User: The target is a HIRAN domain-containing protein from Microbacteriaceae, possibly just one domain of it: MWPFKRRRAASSVPVGAVDLRGLESTRVRVKGTAHYVAQELRESMGGPVYVLRREPGNPHDGWALAVWWGEQRVGYVSAAKAAALSPLLDRVGDTFVVSGMGAYTNSTRLWVDLPKVPALRAFVGSRSVGGSSTF

The starting binder is an 82-residue minibinder: NFYYFLNDDTILNFNFSDFKRLFRLLYGVDIESKEEMKEYVKNHPDFKDFLKMIEGEDDEDVIEAALGQYLVDKFKELLRQQ

Predicted complex (target, then binder):
Amino acid sequence: MWPFKRRRAASSVPVGAVDLRGLESTRVRVKGTAHYVAQELRESMGGPVYVLRREPGNPHDGWALAVWWGEQRVGYVSAAKAAALSPLLDRVGDTFVVSGMGAYTNSTRLWVDLPKVPALRAFVGSRSVGGSSTF
Amino acid sequence: NFYYFLNDDTILNFNFSDFKRLFRLLYGVDIESKEEMKEYVKNHPDFKDFLKMIEGEDDEDVIEAALGQYLVDKFKELLRQQ
């Protein structure tokens, strides 16, 4: 075992998660990381793959979209983007895989690649039961 | 007609005609362009929280999708109170 392996562990992808990584996207900062990530772990958090989880029962925002790295919640998508994306995401699942960027030695910022709204609409439309349209 | 407004197809195909319908139903106004819609939103007190939520957001598709959902949520709340 290497005592100084500094690479972030690859995130495991939950069974049944919907993979969004092929969609046209915008890289955005994960919100609230200081609240969810212990200060001593911040420079080792994150990596190239994250999981988004819907939290429809969130008492502060029914559109909340949590960001997870491995088994740890590391923050949230901004309220504006969550309001735009979560209604569409609810049509295809509750757990999603996205790409992103983790912290570096001198940075605790975590980043996720969120699908652009038109790309997500096209993705959802191609997968919905509406594919058997009756006009 | 009104029933179909709140179905799944509305969210996937939300367009300016849907905005016009929501503004008429909620506020009794006829919005004729996206520019008029933005001006109404900027000046109406019901959108104060919405404007705070989108502060700093520069993606117009995000803003419009968020506005659509904001209006749908307000309309559903209105129906629940009856």

Where does it sit?

Model: On a mostly helical surface spanning target Ala79 to Arg91 and Val117 to Val124, plus Trp63 in a loop. The structures are computed, so every effect on binding is a prediction too.

User: Binder loop residue Glu57 touches target Ala80 and forms a salt bridge with Lys81, while Gln69 in helix 6 rests against target Trp63 and Pro87. Is Glu57→Trp/Gln69→Phe predicted to bind more tightly, and so worth synthesizing?

Model: No, it is predicted to bind far worse. No reliable pose emerges. Losing the charge pair or adding bulk could be responsible.

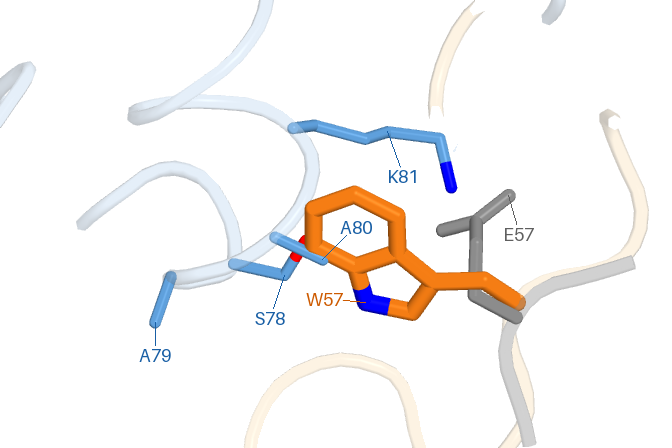
Glu57→Trp overlaid on the parent pose near target Ala80 and Lys81, with the old side chain gray, the new one orange and target residues blue. Each close-up shows one of several predicted models, with close polar atoms joined by dashes; a bond that most other predictions lack is treated as absent in the text.

User: Asp61 in binder helix 6 lies against target Val117 and Pro118. How does Asp61→Val compare with the parent sequence?

Model: It is predicted to bind worse. Valine keeps both contacts, but binder Val62 loses target Ala84. Hydrophobic neighbors apparently don't guarantee that a hydrophobic residue suits.

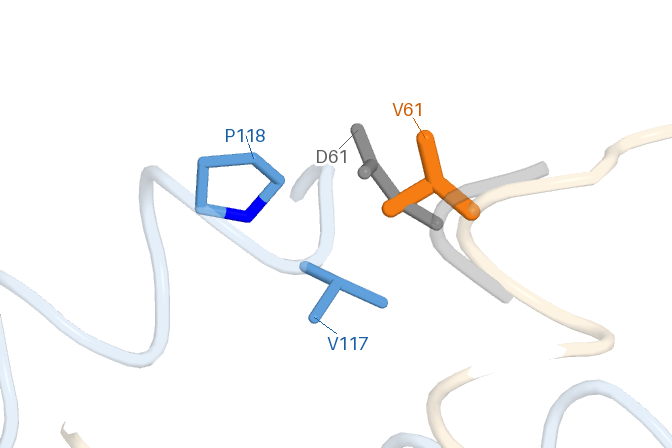
Asp61→Val beside target Val117 and Pro118.

User: Binder Phe14, in a loop, grazes target Arg121, and Met53 in helix 5 covers target Ala79, Ala80 and Ala83. Does Phe14→Trp/Met53→Phe leave predicted affinity intact?

Model: No, predicted affinity drops. Both keep their contacts, but others shift. Binder Asp9 replaces Asp8 in pairing with target Arg91, and binder Ile11 gains target Pro87 and Arg121. Binder Val62 loses target Ala80, and binder Asp73 loses its hydrogen bond to target Trp63. Either larger side chain might nudge the binder.

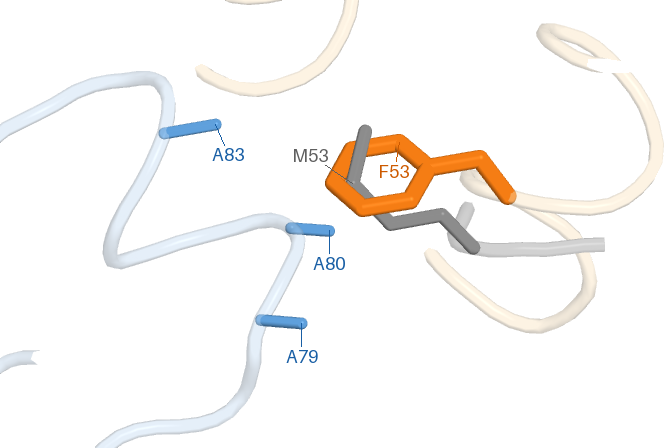
Met53→Phe beside target Ala79, Ala80 and Ala83.

User: Ile11 in binder helix 2 packs against target Leu88 and Arg91. Does Ile11→Glu help or hurt?

Model: It hurts predicted binding. Glutamate only brushes those residues, and binder Asp8 loses Arg91 altogether. A charge seems a poor substitute for nonpolar packing here.

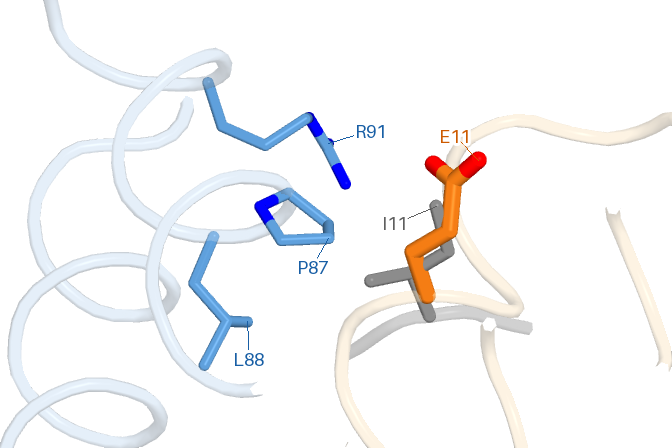
Ile11→Glu near target Leu88 and Arg91.

User: What is the net effect of Asp61→Tyr, at the binder position facing target Val117 and Pro118?

Model: A predicted loss. Tyrosine touches the same pair, so contacts don't explain it. As with valine, removing the negative charge may matter.

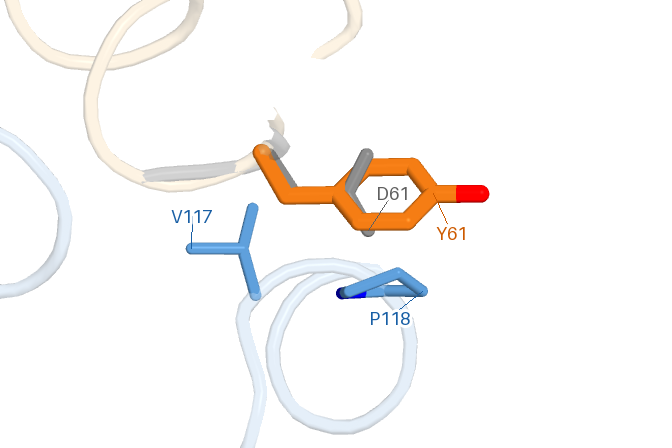
Asp61→Tyr beside target Val117 and Pro118.

User: Leu12 in binder helix 2 contacts target Val124, and Glu57 pairs with target Lys81. Is Leu12→Ala/Glu57→Tyr an improvement?

Model: No, it is a large predicted step backward, without a dependable pose. It shrinks a hydrophobic contact and removes a salt bridge, and either could be costly.

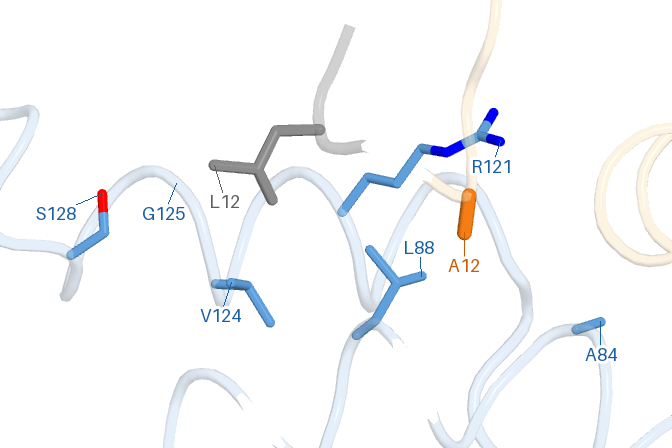
Leu12→Ala overlaid on the parent pose near target Leu88, Arg121 and Val124.

User: Next to binder Asp61, Val62 nestles against target Ala80, Lys81 and Ala84. Is Asp61→Phe/Val62→Arg worth making?

Model: No, binding is expected to be much weaker, and the binder has no clear placement. Arginine might crowd the alanines and repel Lys81, but the acid at 61 goes too.

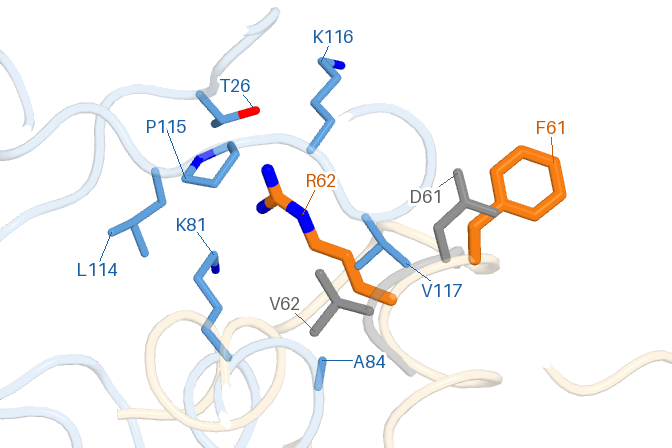
Asp61→Phe/Val62→Arg overlaid on the parent pose near target Lys81, Ala84 and Val117.

User: Asp8 in binder helix 2 forms a salt bridge with target Arg91, as Glu57 does with target Lys81. How does Asp8→Glu/Glu57→Ala compare?

Model: Far worse in the prediction, with no trustworthy pose. Position 8 keeps its charge and alanine adds no bulk, so the missing Glu57 salt bridge is a suspect, though this variant doesn't isolate it.

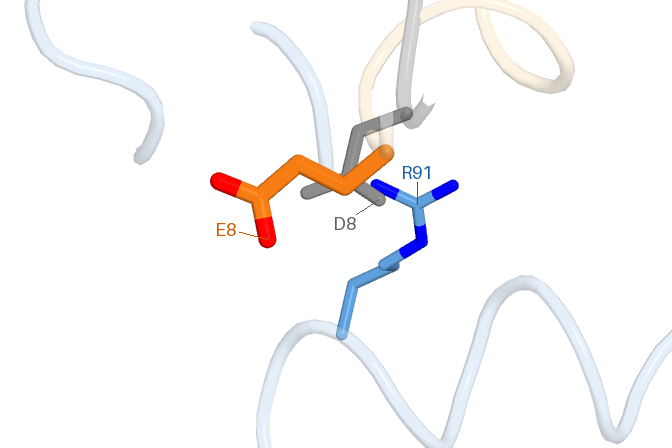
Asp8→Glu near target Arg91.

User: Ala66 in binder helix 6 only skims target Ala80, Ala83 and Ala84. Does Ala66→Leu preserve modeled affinity?

Model: No, predicted affinity falls sharply. Leucine packs against all three, but binder Met53 loses target Ala79 and Ala80, and binder Asp8 loses its packing against target Arg91. Leucine probably wedges the surfaces apart.

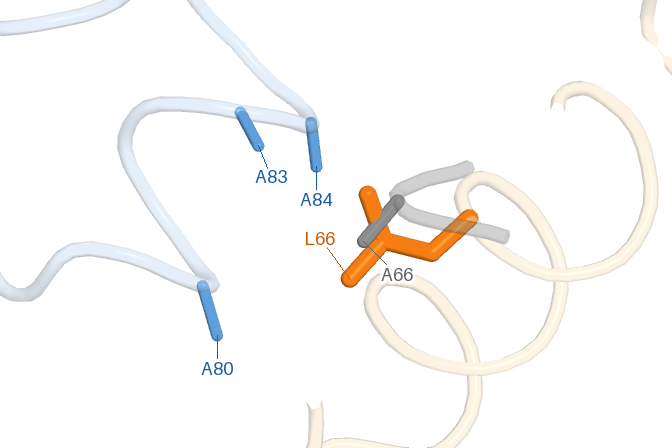
Ala66→Leu beside target Ala80, Ala83 and Ala84.

User: Does Ile11→Leu help or hurt, given isoleucine's contacts with target Leu88 and Arg91?

Model: Neither, by prediction. That packing gives way to a backbone hydrogen bond with target Arg121, which may compensate.

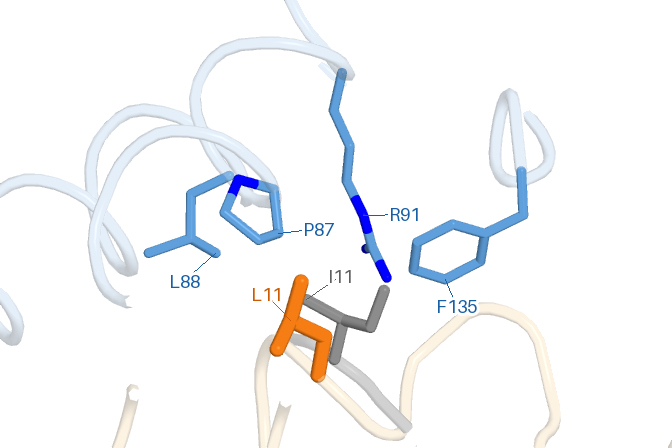
Ile11→Leu near target Pro87, Leu88 and Arg91.

User: Binder Gln69 touches target Trp63 and Pro87. What is the net effect of Gln69→Thr?

Model: A predicted gain. Threonine keeps both contacts and hydrogen bonds to the backbone of target Ala83. Binder Asp73 now also packs against Trp63, although binder Asp8 loses its salt bridge to target Arg91. The short side chain likely places its hydroxyl well while allowing a close approach. This variant becomes the parent sequence.

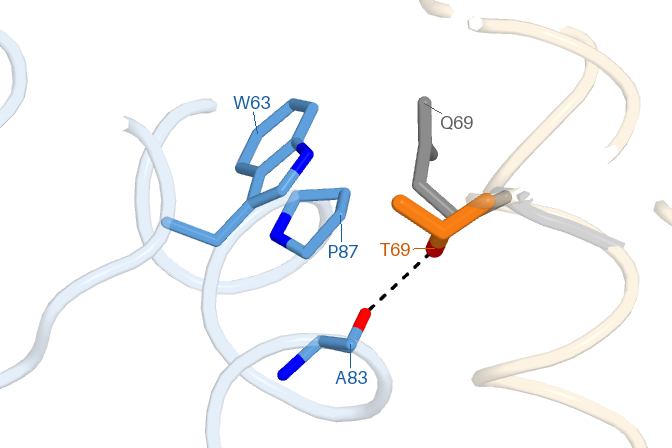
Gln69→Thr beside target Trp63, Ala83 and Pro87.

User: Asn13 in binder helix 2 has no lasting target contact. Is Asn13→Arg an improvement?

Model: No, it is predicted to be on par. Arginine finds no stable partner either, and is not carried forward.

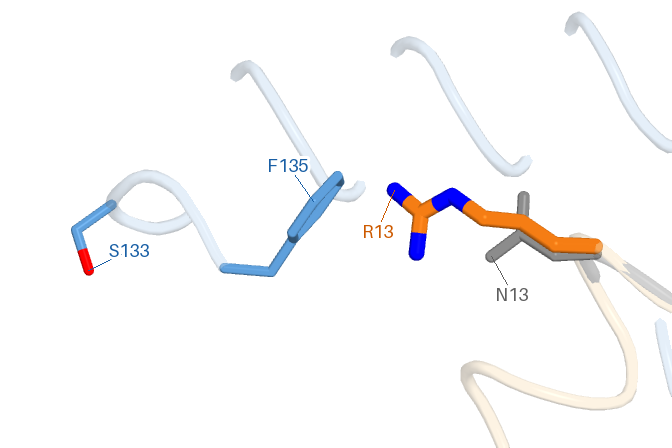
Asn13→Arg with target Ser133 and Phe135.

User: With Thr69 in place, is Ala66→Leu worth synthesizing, where alanine lightly touches target Ala80, Ala83 and Ala84?

Model: No, it is expected to bind far worse here too. Leucine engages those alanines while binder Met53 loses all three of its target partners, again suggesting too little room.

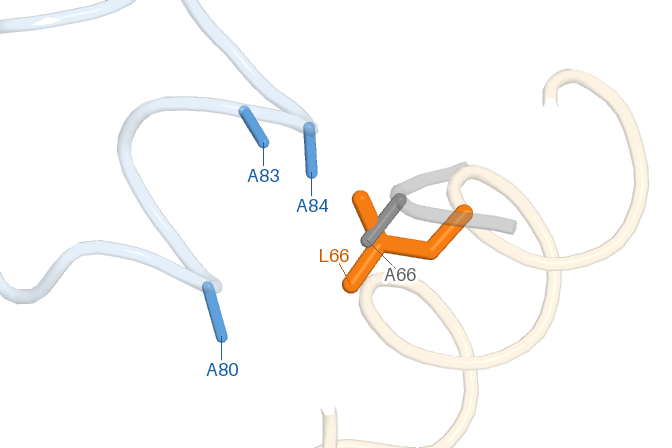
Ala66→Leu against target Ala80, Ala83 and Ala84.

User: How does Ala66→Arg, facing those same target alanines, compare with the parent sequence?

Model: It is predicted to bind much worse, with no convincing pose. A long, charged side chain seems ill suited to this tight, nonpolar spot.

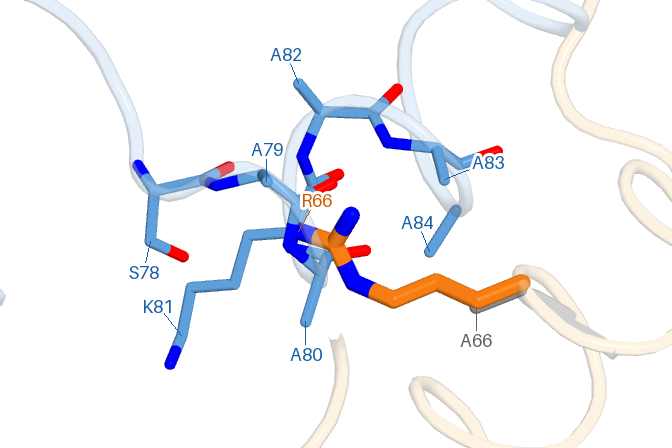
Ala66→Arg overlaid on the parent pose near target Ala80, Ala83 and Ala84.

User: Binder Glu57 still contacts target Ala80 and Lys81. Does Glu57→Tyr alone leave computed affinity intact?

Model: No, predicted affinity drops steeply, and the pose is uncertain. This single mutation is enough. Every variant replacing Glu57 fares similarly, which suggests its salt bridge anchors the binder.

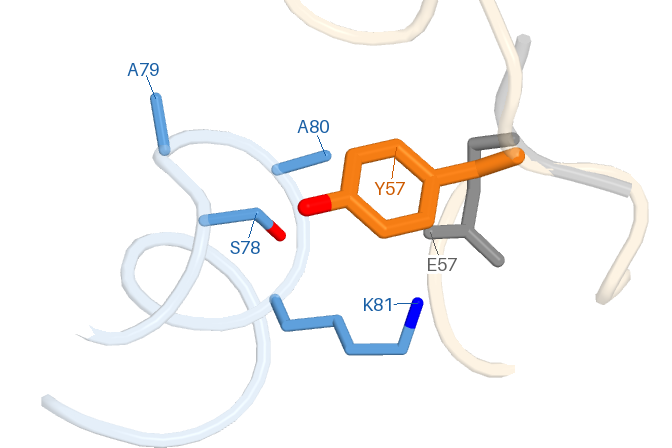
Glu57→Tyr overlaid on the parent pose near target Ala80 and Lys81.

User: Does Asp61→Glu help or hurt beside aspartate's target partners, Val117 and Pro118?

Model: Neither, as modeled. Glutamate retains only Pro118, and binder Leu12 loses a contact with target Arg91. That glutamate is tolerated, unlike valine or tyrosine, hints that the charge matters. Asp61 stays.

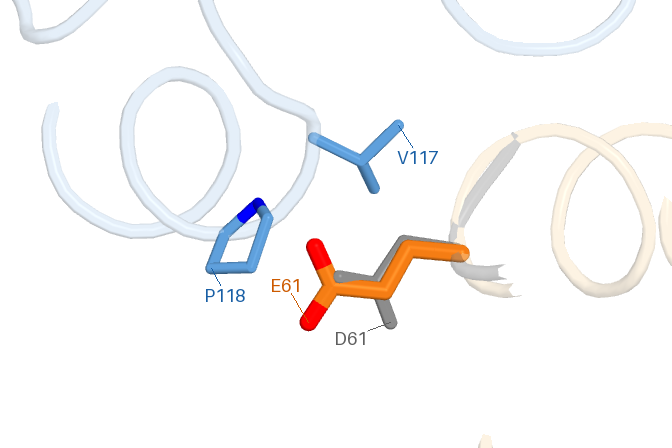
Asp61→Glu near target Val117 and Pro118.

User: Tyr3 in binder helix 1 has no consistent target contact, and Asp8 now just packs against target Arg91. What is the net effect of Tyr3→Glu/Asp8→Pro?

Model: A gain in predicted binding, and both mutations are kept. Glu3 also lacks a steady partner, Pro8 maintains the Arg91 contact, and binder Leu12 loses its own. Proline might stiffen the start of helix 2, or glutamate might complement the target's positive charge, but the contacts don't explain the gain or credit either mutation.

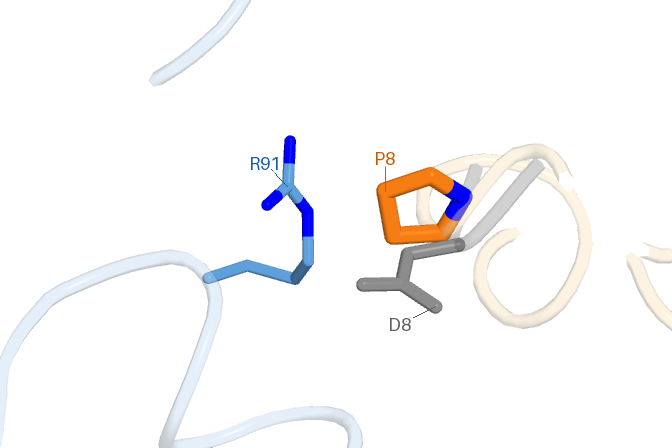
Asp8→Pro beside target Arg91.

User: Which design is best overall?

Model: Tyr3→Glu/Asp8→Pro/Gln69→Thr has a confidently modeled interface and is predicted to bind far better than the start: NFEYFLNPDTILNFNFSDFKRLFRLLYGVDIESKEEMKEYVKNHPDFKDFLKMIEGEDDEDVIEAALGTYLVDKFKELLRQQ

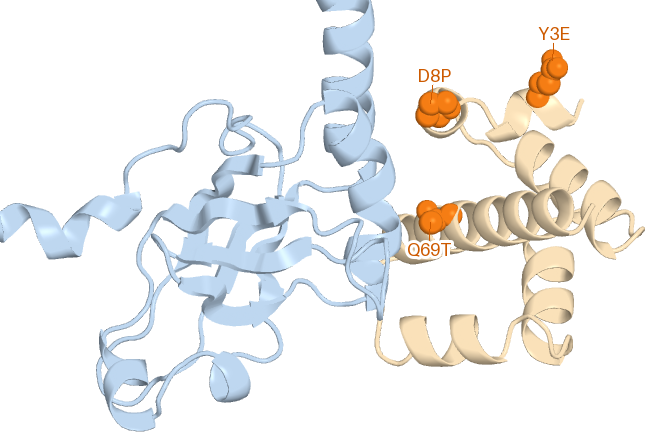
The final complex, with the target pale blue, the binder pale orange and side chains that differ from the start as orange spheres.

User: What does this target want from a binder?

Model: The predictions favor a close fit along the target helix bearing Ala80, Ala83 and Ala84. On the binder, that means tiny Ala66, compact Ala65 and Val62, and flexible Met53, with Glu57 pairing with target Lys81. Binder Thr69 supplies a short hydrogen bond donor for the target Ala83 backbone, and binder Asp73 engages target Trp63.

Binder position 61 appears to prefer an acid. In helix 2, the favored arrangement has nonpolar Ile11 against target Pro87 and Leu88, Leu12 against target Val124, and Pro8 against target Arg91, which forms a salt bridge with binder Asp9.

The predictions argue against replacing binder Glu57, enlarging Ala66, or putting an acid at 11 or a hydrophobic residue at 61. Extra packing at one position can cost more elsewhere.